# Side-chain preferences at the interface of a minibinder and a Rieske protein

The surface covered by the binder consisted mostly of loops rich in cysteine and proline, bordered by strands bearing a tryptophan and an arginine, with acidic side chains nearby. It belonged to a Rieske (2Fe-2S) protein from Actinomycetota, and the sequence used may represent a single domain. The binder was a helical miniprotein of 64 residues. All structures were computed, and each substitution's effect was inferred from the predicted interface rather than measured.

Target sequence: MGRLMPVESESTGGEGTGLTSVDLGPADLADGELREATAAGLSLVVARTGDNYVAFETWCTHDECPLSDGWLEGEAIRCACHGALFSLVDGSALEGPAIDPIAVVTASVTTDRRVVADLSTLRS

Starting binder sequence: GREYARRQIDRYLNGEISKEELREVLARILYENHGIRLSPEFYDFVIAKMRSRRFRETWIRNVA

This is the structural model for those sequences.
Amino acid sequence: MGRLMPVESESTGGEGTGLTSVDLGPADLADGELREATAAGLSLVVARTGDNYVAFETWCTHDECPLSDGWLEGEAIRCACHGALFSLVDGSALEGPAIDPIAVVTASVTTDRRVVADLSTLRS
Amino acid sequence: GREYARRQIDRYLNGEISKEELREVLARILYENHGIRLSPEFYDFVIAKMRSRRFRETWIRNVA
Repeated sequence: MGRLMPVESESTGGEGTGLTSVDLGPADLADGELREATAAGLSLVVARTGDNYVAFETWCTHDECPLSDGWLEGEAIRCACHGALFSLVDGSALEGPAIDPIAVVTASVTTDRRVVADLSTLRS
Repeated sequence: GREYARRQIDRYLNGEISKEELREVLARILYENHGIRLSPEFYDFVIAKMRSRRFRETWIRNVA
């Protein structure tokens, strides 16, 4: 992974030059399951919806409640504290009390059964 | 507040009160402390997680 950087991408400097993909652990979640992950200094939740994986920031934007304690409702994550609901498609707050969106990124599964995400695709 | 919530959750886990009674307690806590009304189904999911001590303490800290 680290030795696959394109030659032309080094010009931006810093640790993120040309590589924004992160490994979020094994692709061994059951449908509907959540797992905490830390990557590139970020606290994230990895979730499986059907055959797909998604990652999003750990903390509910309404309060400091961990979304890892919540549950999936279709393509959305429900916070267990105050009932905020967020889209896992674009991170938008679908039901209050939260107003601000969460950061979401689409993940993929490698042939080695690892969940990987391109953090440059984070959307809120 | 928080001690009351902890006691009622413990009573439920020990079989001393019903799931419906605990649902009413949790709903009242959310309404009185935060002005929030949620569906019975929301509380059923929350109650199912109360067997986890870590979950209980996080919920009590942030909600009760």

In the starting model, the binder's second helix and the following loop lay against target His82, Gly83 and Pro97. Its third helix covered target Trp71, and its fourth ran from target Glu36 and Asp69 past Pro66 to Cys81. Each trial made one substitution in the incumbent, the best design up to that point.

## The third and fourth helices

Trial 1, Val63Trp, was predicted to bind far worse than the starting design. Near the end of the fourth helix, the valine had rested against target Cys81. With tryptophan there, the binder could not be placed reliably, which suggested that a large indole did not fit where a small branched side chain had sat.

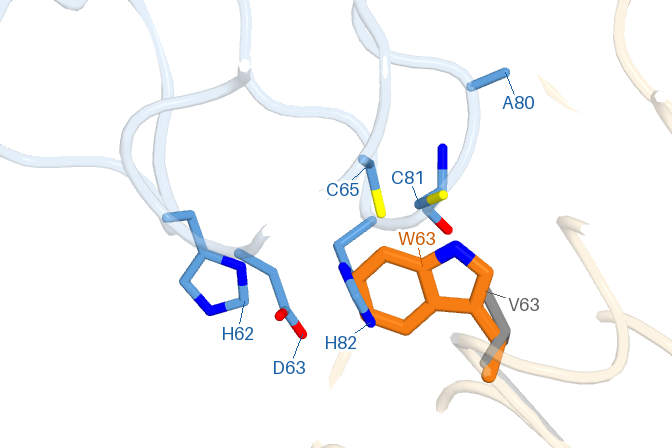
Val63Trp laid onto the earlier design's pose, with the old side chain in gray, the new one in orange and target residues, including Cys65, Cys81 and His82, in blue. Throughout, dashed lines are the polar contacts of just the one model drawn; a bond that most other predictions lack is treated as absent in the text.

Computed binding went down with Val46Leu in trial 2. This third-helix valine had packed against target Trp71, whereas leucine only grazed Trp71 and Ala80. Binder Lys49 gained packing and a backbone hydrogen bond with target Asp69, and binder Arg54 switched its salt bridge from Glu36 to Asp69. Leucine branches farther from the backbone than valine, and its shape may have nudged the helices out of position.

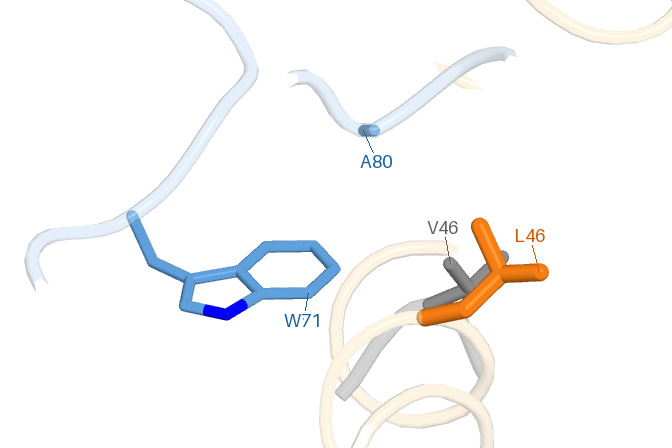
Val46Leu beside target Trp71 and Ala80.

In trial 3, Lys49Arg had a negative predicted effect. The lysine, farther along the third helix, had lain against target Trp71. Arginine preserved that contact and the positive charge while adding hydrogen bonds to the backbone of target Asp69 and Gly70, so the contacts did not explain the decline.

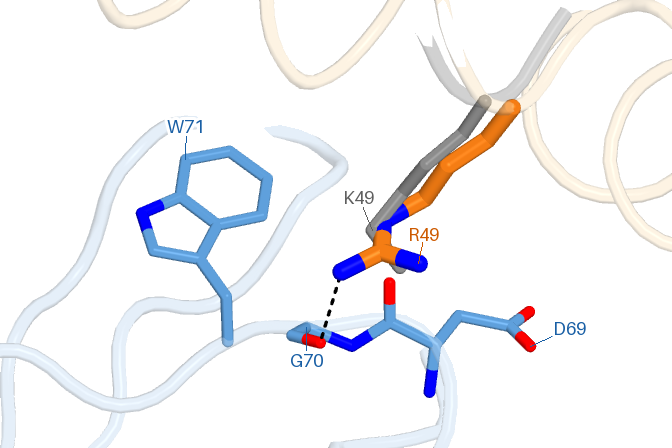
Lys49Arg with target Asp69, Gly70 and Trp71.

Phe42Met, in trial 4, was expected to hurt binding severely. From the third helix, the phenylalanine had nestled among target Trp71, Arg78, Ala80 and Gly83, and the methionine variant yielded no dependable binding arrangement. Methionine is hydrophobic but flexible, and probably could not replace the broad, rigid face of the ring.

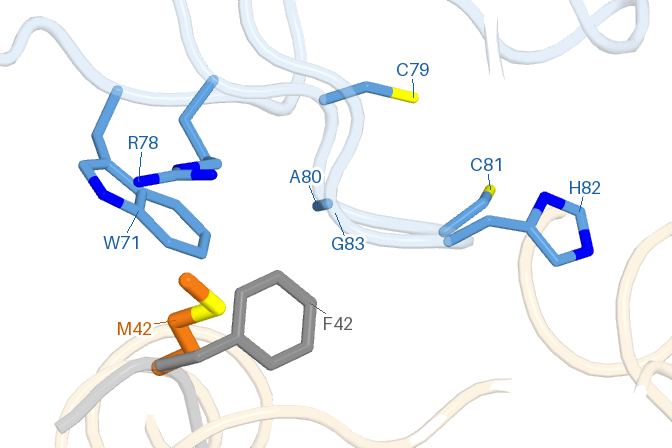
Phe42Met among target Trp71, Arg78, Ala80 and Gly83.

Trial 5 introduced Lys49His, which was predicted to impair binding. Where lysine had reached target Trp71, histidine made no persistent contact. The shorter side chain apparently lacked the reach that let the lysine's methylene groups lie along the indole.

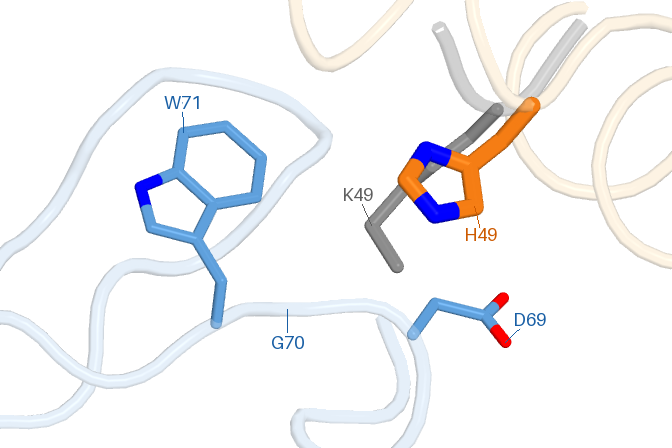
Lys49His near target Asp69, Gly70 and Trp71.

With Phe55Trp in trial 6, computed binding went down sharply. This fourth-helix phenylalanine had sat against target Asp69 and Ala80, but the variant's position on the target was uncertain. Because both side chains are aromatic, the greater width of tryptophan was a plausible cause.

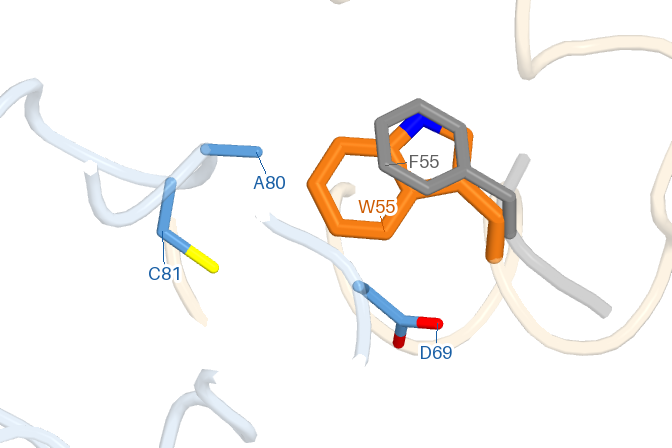
Phe55Trp with target Asp69, Ala80 and Cys81.

## The target loops bearing His82 and Pro66

The predicted effect of Leu30Tyr, in trial 7, was strongly negative. The second-helix leucine had touched target His82, whereas the tyrosine met target Ala40 in a different binding orientation. A long, rigid phenol may have been too large for the space beside His82. The starting design therefore remained the incumbent.

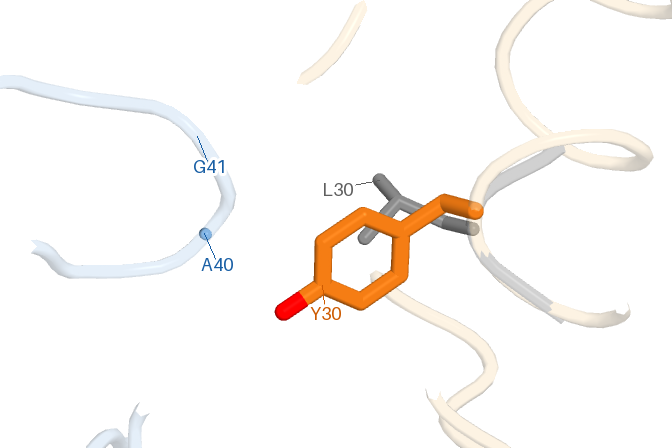
Leu30Tyr near target Ala40 and Gly41, with the old binder laid onto the new pose.

Trial 8, Thr58Val, was predicted to improve binding, and the variant became the incumbent. Both side chains packed from the fourth helix onto target Pro66. Valine has nearly the shape of threonine but carries a methyl in place of the hydroxyl, which probably suited the nonpolar proline ring and avoided the cost of partly burying a polar group.

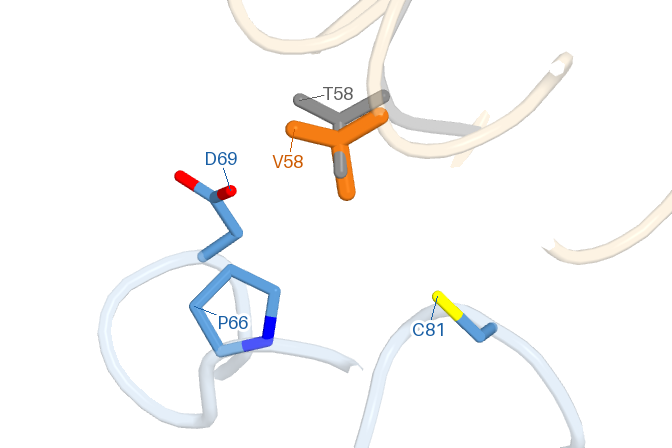
Thr58Val beside target Pro66, Asp69 and Cys81.

## Target Trp71 and the acidic edge

In trial 9, Phe42Leu was predicted to bind far worse than the new incumbent. The phenylalanine had still occupied the site between target Trp71, Arg78, Ala80 and Gly83, and no trustworthy placement emerged with leucine. As with methionine, hydrophobic character alone seemed insufficient.

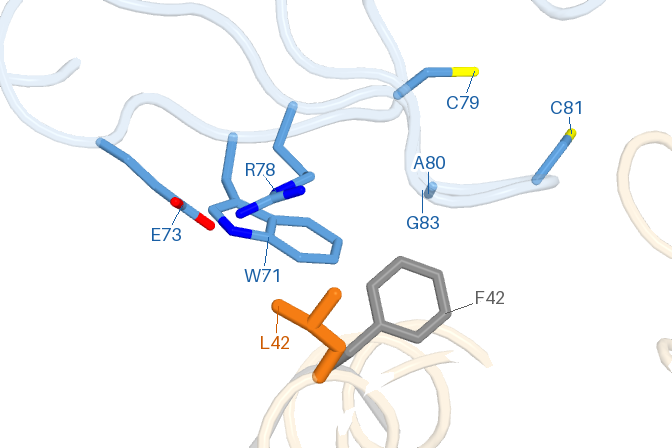
Phe42Leu among target Trp71, Arg78, Ala80 and Gly83.

Phe42Tyr followed in trial 10 and was expected to hurt binding greatly. The variant could not be positioned with confidence, so its contacts could not be compared with those of phenylalanine. Since tyrosine differs only by a hydroxyl, the site may have offered neither room nor a hydrogen-bond partner at the tip of the ring.

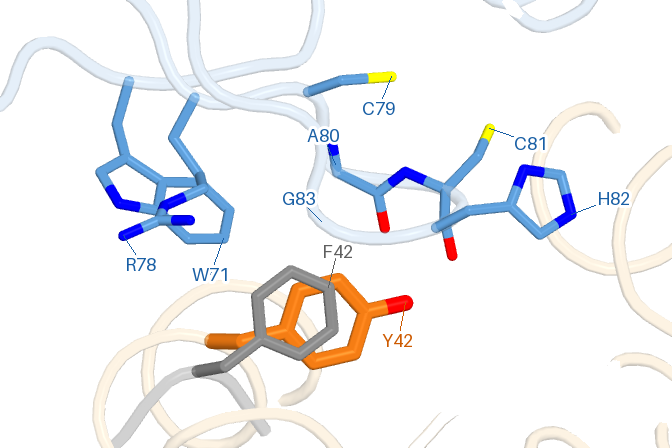
Phe42Tyr laid onto the earlier design's pose, with target Trp71, Arg78, Ala80 and Gly83.

Arg54Pro, in trial 11, sent computed binding steeply down. In the incumbent, this fourth-helix arginine formed salt bridges with target Glu36 and Asp69. Proline held no lasting contact, and binder Asn62 also lost its packing against target Cys81. The substitution removed a complementary charge and may also have distorted the helix, two effects that this trial could not separate.

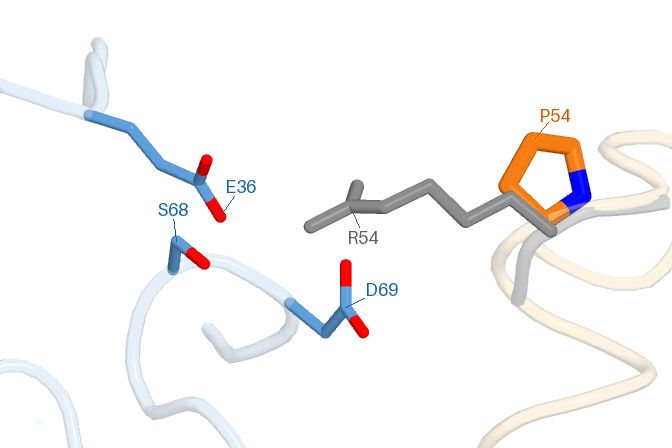
Arg54Pro near target Glu36, Ser68 and Asp69.

For Lys49Glu in trial 12, the predicted effect was negative. The incumbent's lysine lay on target Trp71 and by now also donated a hydrogen bond to the backbone of Asp69, while glutamate did not consistently engage the target. A carboxylate cannot donate that bond, and a shorter, negative side chain was probably ill suited to this acidic edge.

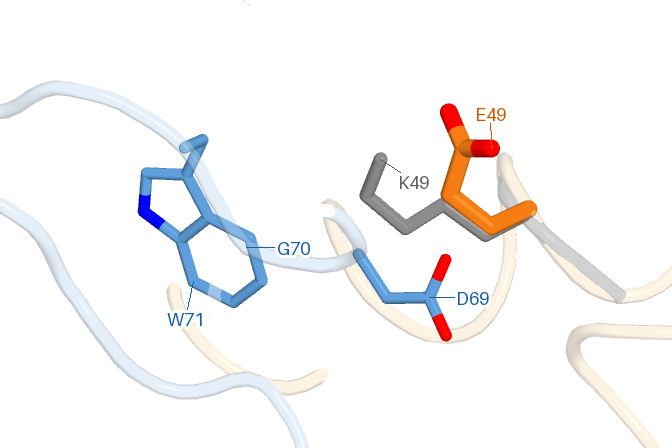
Lys49Glu with target Asp69, Gly70 and Trp71.

Trial 13 made Phe42Asn, which was predicted to impair binding severely. Asparagine still touched target Trp71 but no longer reached Arg78, Ala80 or Gly83. Binder Leu38 came away from target Gly83, and binder Trp59 lost its hydrogen bond to the Ala80 backbone, although binder Lys49 gained packing against Asp69. A small polar residue here appeared to loosen the surrounding interface.

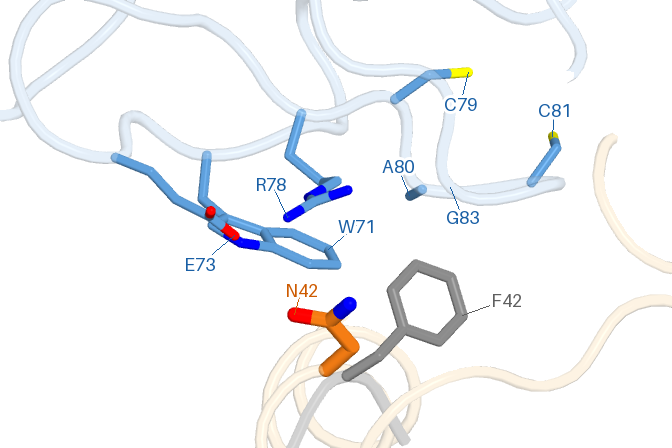
Phe42Asn among target Trp71, Arg78, Ala80 and Gly83.

Computed binding went up with Phe45Lys in trial 14, and the substitution was carried forward alongside Thr58Val. Old and new side chains both leaned from the third helix onto target Trp71, so the contacts gave no clear reason. Lysine may have supplied enough hydrocarbon to cover the indole while its charged tip suited the solvent and the generally acidic target.

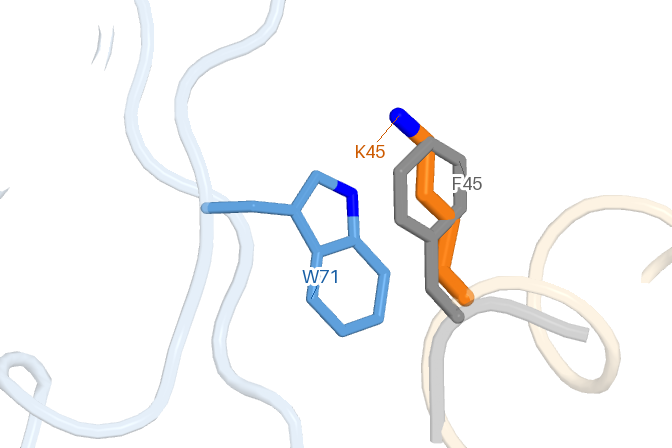
Phe45Lys beside target Trp71.

Phe42Lys, in trial 15, had a large negative predicted effect. Lysine kept the contacts with target Trp71 and Arg78 but gave up Ala80 and Gly83, and it placed a positive charge close to that of Arg78. The contacts of binder Leu38 with Gly83 and binder Asn62 with Cys81 disappeared, as did the hydrogen bond from binder Trp59. Repulsion probably compounded the loss of the ring.

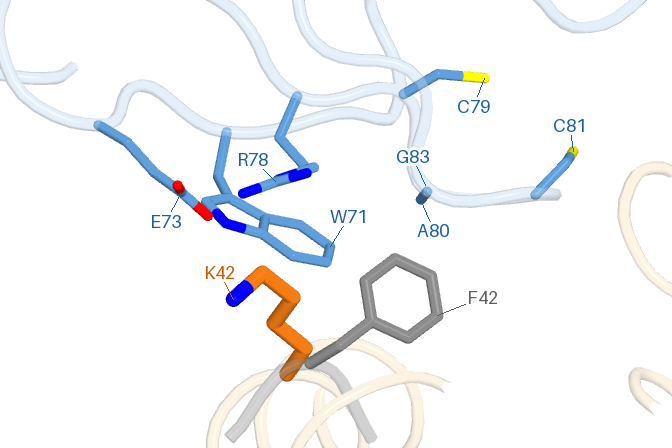
Phe42Lys with target Trp71, Arg78, Ala80 and Gly83.

In trial 16, Val46Thr was expected to hurt binding. Valine had been seated on target Trp71, but threonine merely brushed Trp71 and Ala80, and binder Trp59 again lost its hydrogen bond. Chemically this reversed the exchange made at binder position 58, and the hydroxyl seemed a poor match for a nonpolar contact.

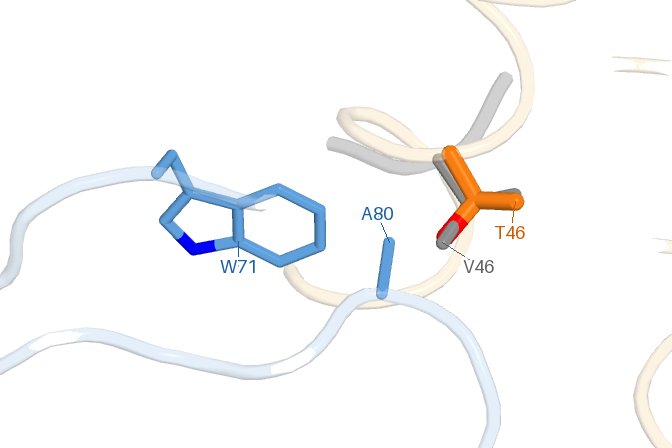
Val46Thr beside target Trp71 and Ala80.

Trial 17 repeated Phe42Leu, now in the incumbent carrying Lys45, and the variant was again predicted to bind far worse. This time contacts could be described: of the phenylalanine's partners, leucine retained only target Arg78. Binder Leu30 and Leu38 parted from target His82 and Gly83, respectively, and the hydrogen bond from binder Trp59 was lost. A new hydrogen bond from binder Arg54 to target Ser68 evidently did not compensate.

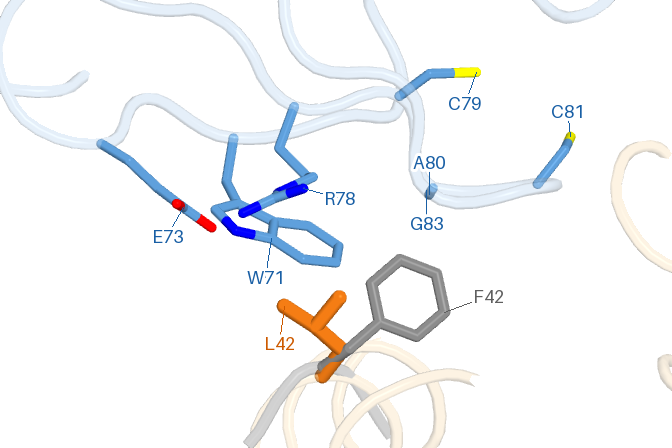
Phe42Leu near target Trp71, Arg78, Ala80 and Gly83.

## The second helix and target His82

His34Phe, in trial 18, left computed binding essentially unchanged, and the incumbent was retained. Either ring packed from the second helix against target His82, suggesting that the contact did not depend on the binder histidine's nitrogens. Binder Arg54 lost its salt bridge to target Glu36 without an evident net cost.

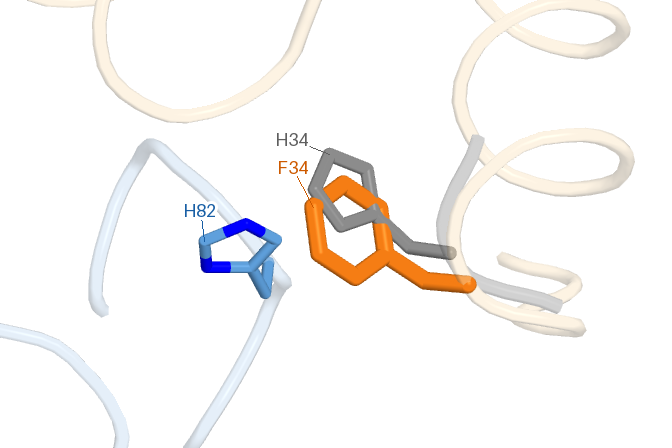
His34Phe beside target His82.

With Leu30Met in trial 19, the design was predicted to bind better and became the incumbent. Methionine lay against target His82 just as leucine had, so no new partner accounted for the gain. Its unbranched chain and polarizable sulfur may have fitted the imidazole more closely, at a position where rigid tyrosine had not been accommodated.

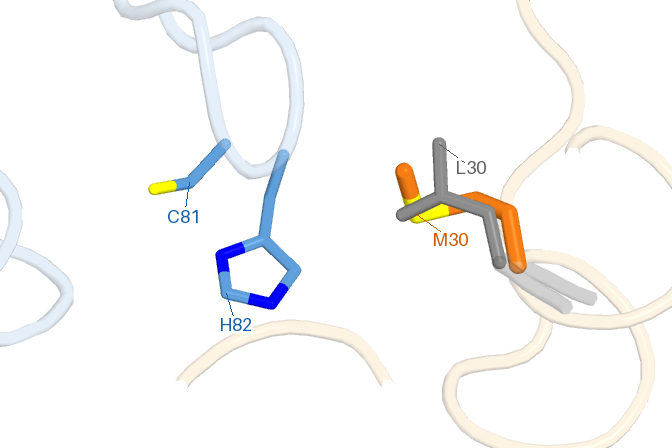
Leu30Met with target Cys81 and His82.

## The interface as a whole

The best design combined Leu30Met, Phe45Lys and Thr58Val. It was predicted to bind far better than the starting design, and its interface was modelled with confidence.

Final binder sequence: GREYARRQIDRYLNGEISKEELREVLARIMYENHGIRLSPEFYDKVIAKMRSRRFREVWIRNVA

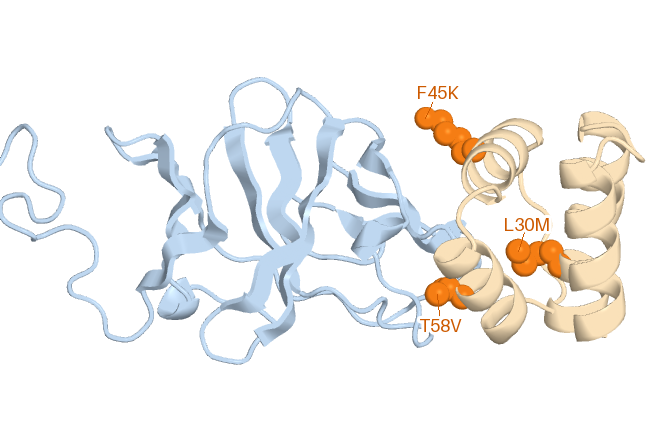
The whole final complex, with the target in pale blue, the binder in pale orange and the side chains introduced by Leu30Met, Phe45Lys and Thr58Val as orange spheres.

Above all, the predictions favored phenylalanine at binder position 42, set among target Trp71, Arg78, Ala80 and Gly83. Methionine, leucine, tyrosine, asparagine and lysine were all strongly disfavored there. Around target Trp71, the preferred binder residues were valine at 46, rather than leucine or threonine, and lysine at both 45 and 49. Even arginine, despite its added hydrogen bonds, was a poorer choice at 49.

Elsewhere on the binder, the predictions favored arginine over proline at 54, facing target Asp69, a small nonpolar residue at 58 against Pro66, and flexible methionine at 30 against His82. Histidine and phenylalanine served about equally at 34. Binder Ile36, Leu38, Trp59 and Asn62 also contacted the target, the last two through hydrogen bonds, but were never varied. The changes to avoid were larger aromatics at 30, 55 and 63, hydroxyl groups at the nonpolar contacts of 46 and 58, shorter or acidic side chains at 49, and a positive charge beside target Arg78.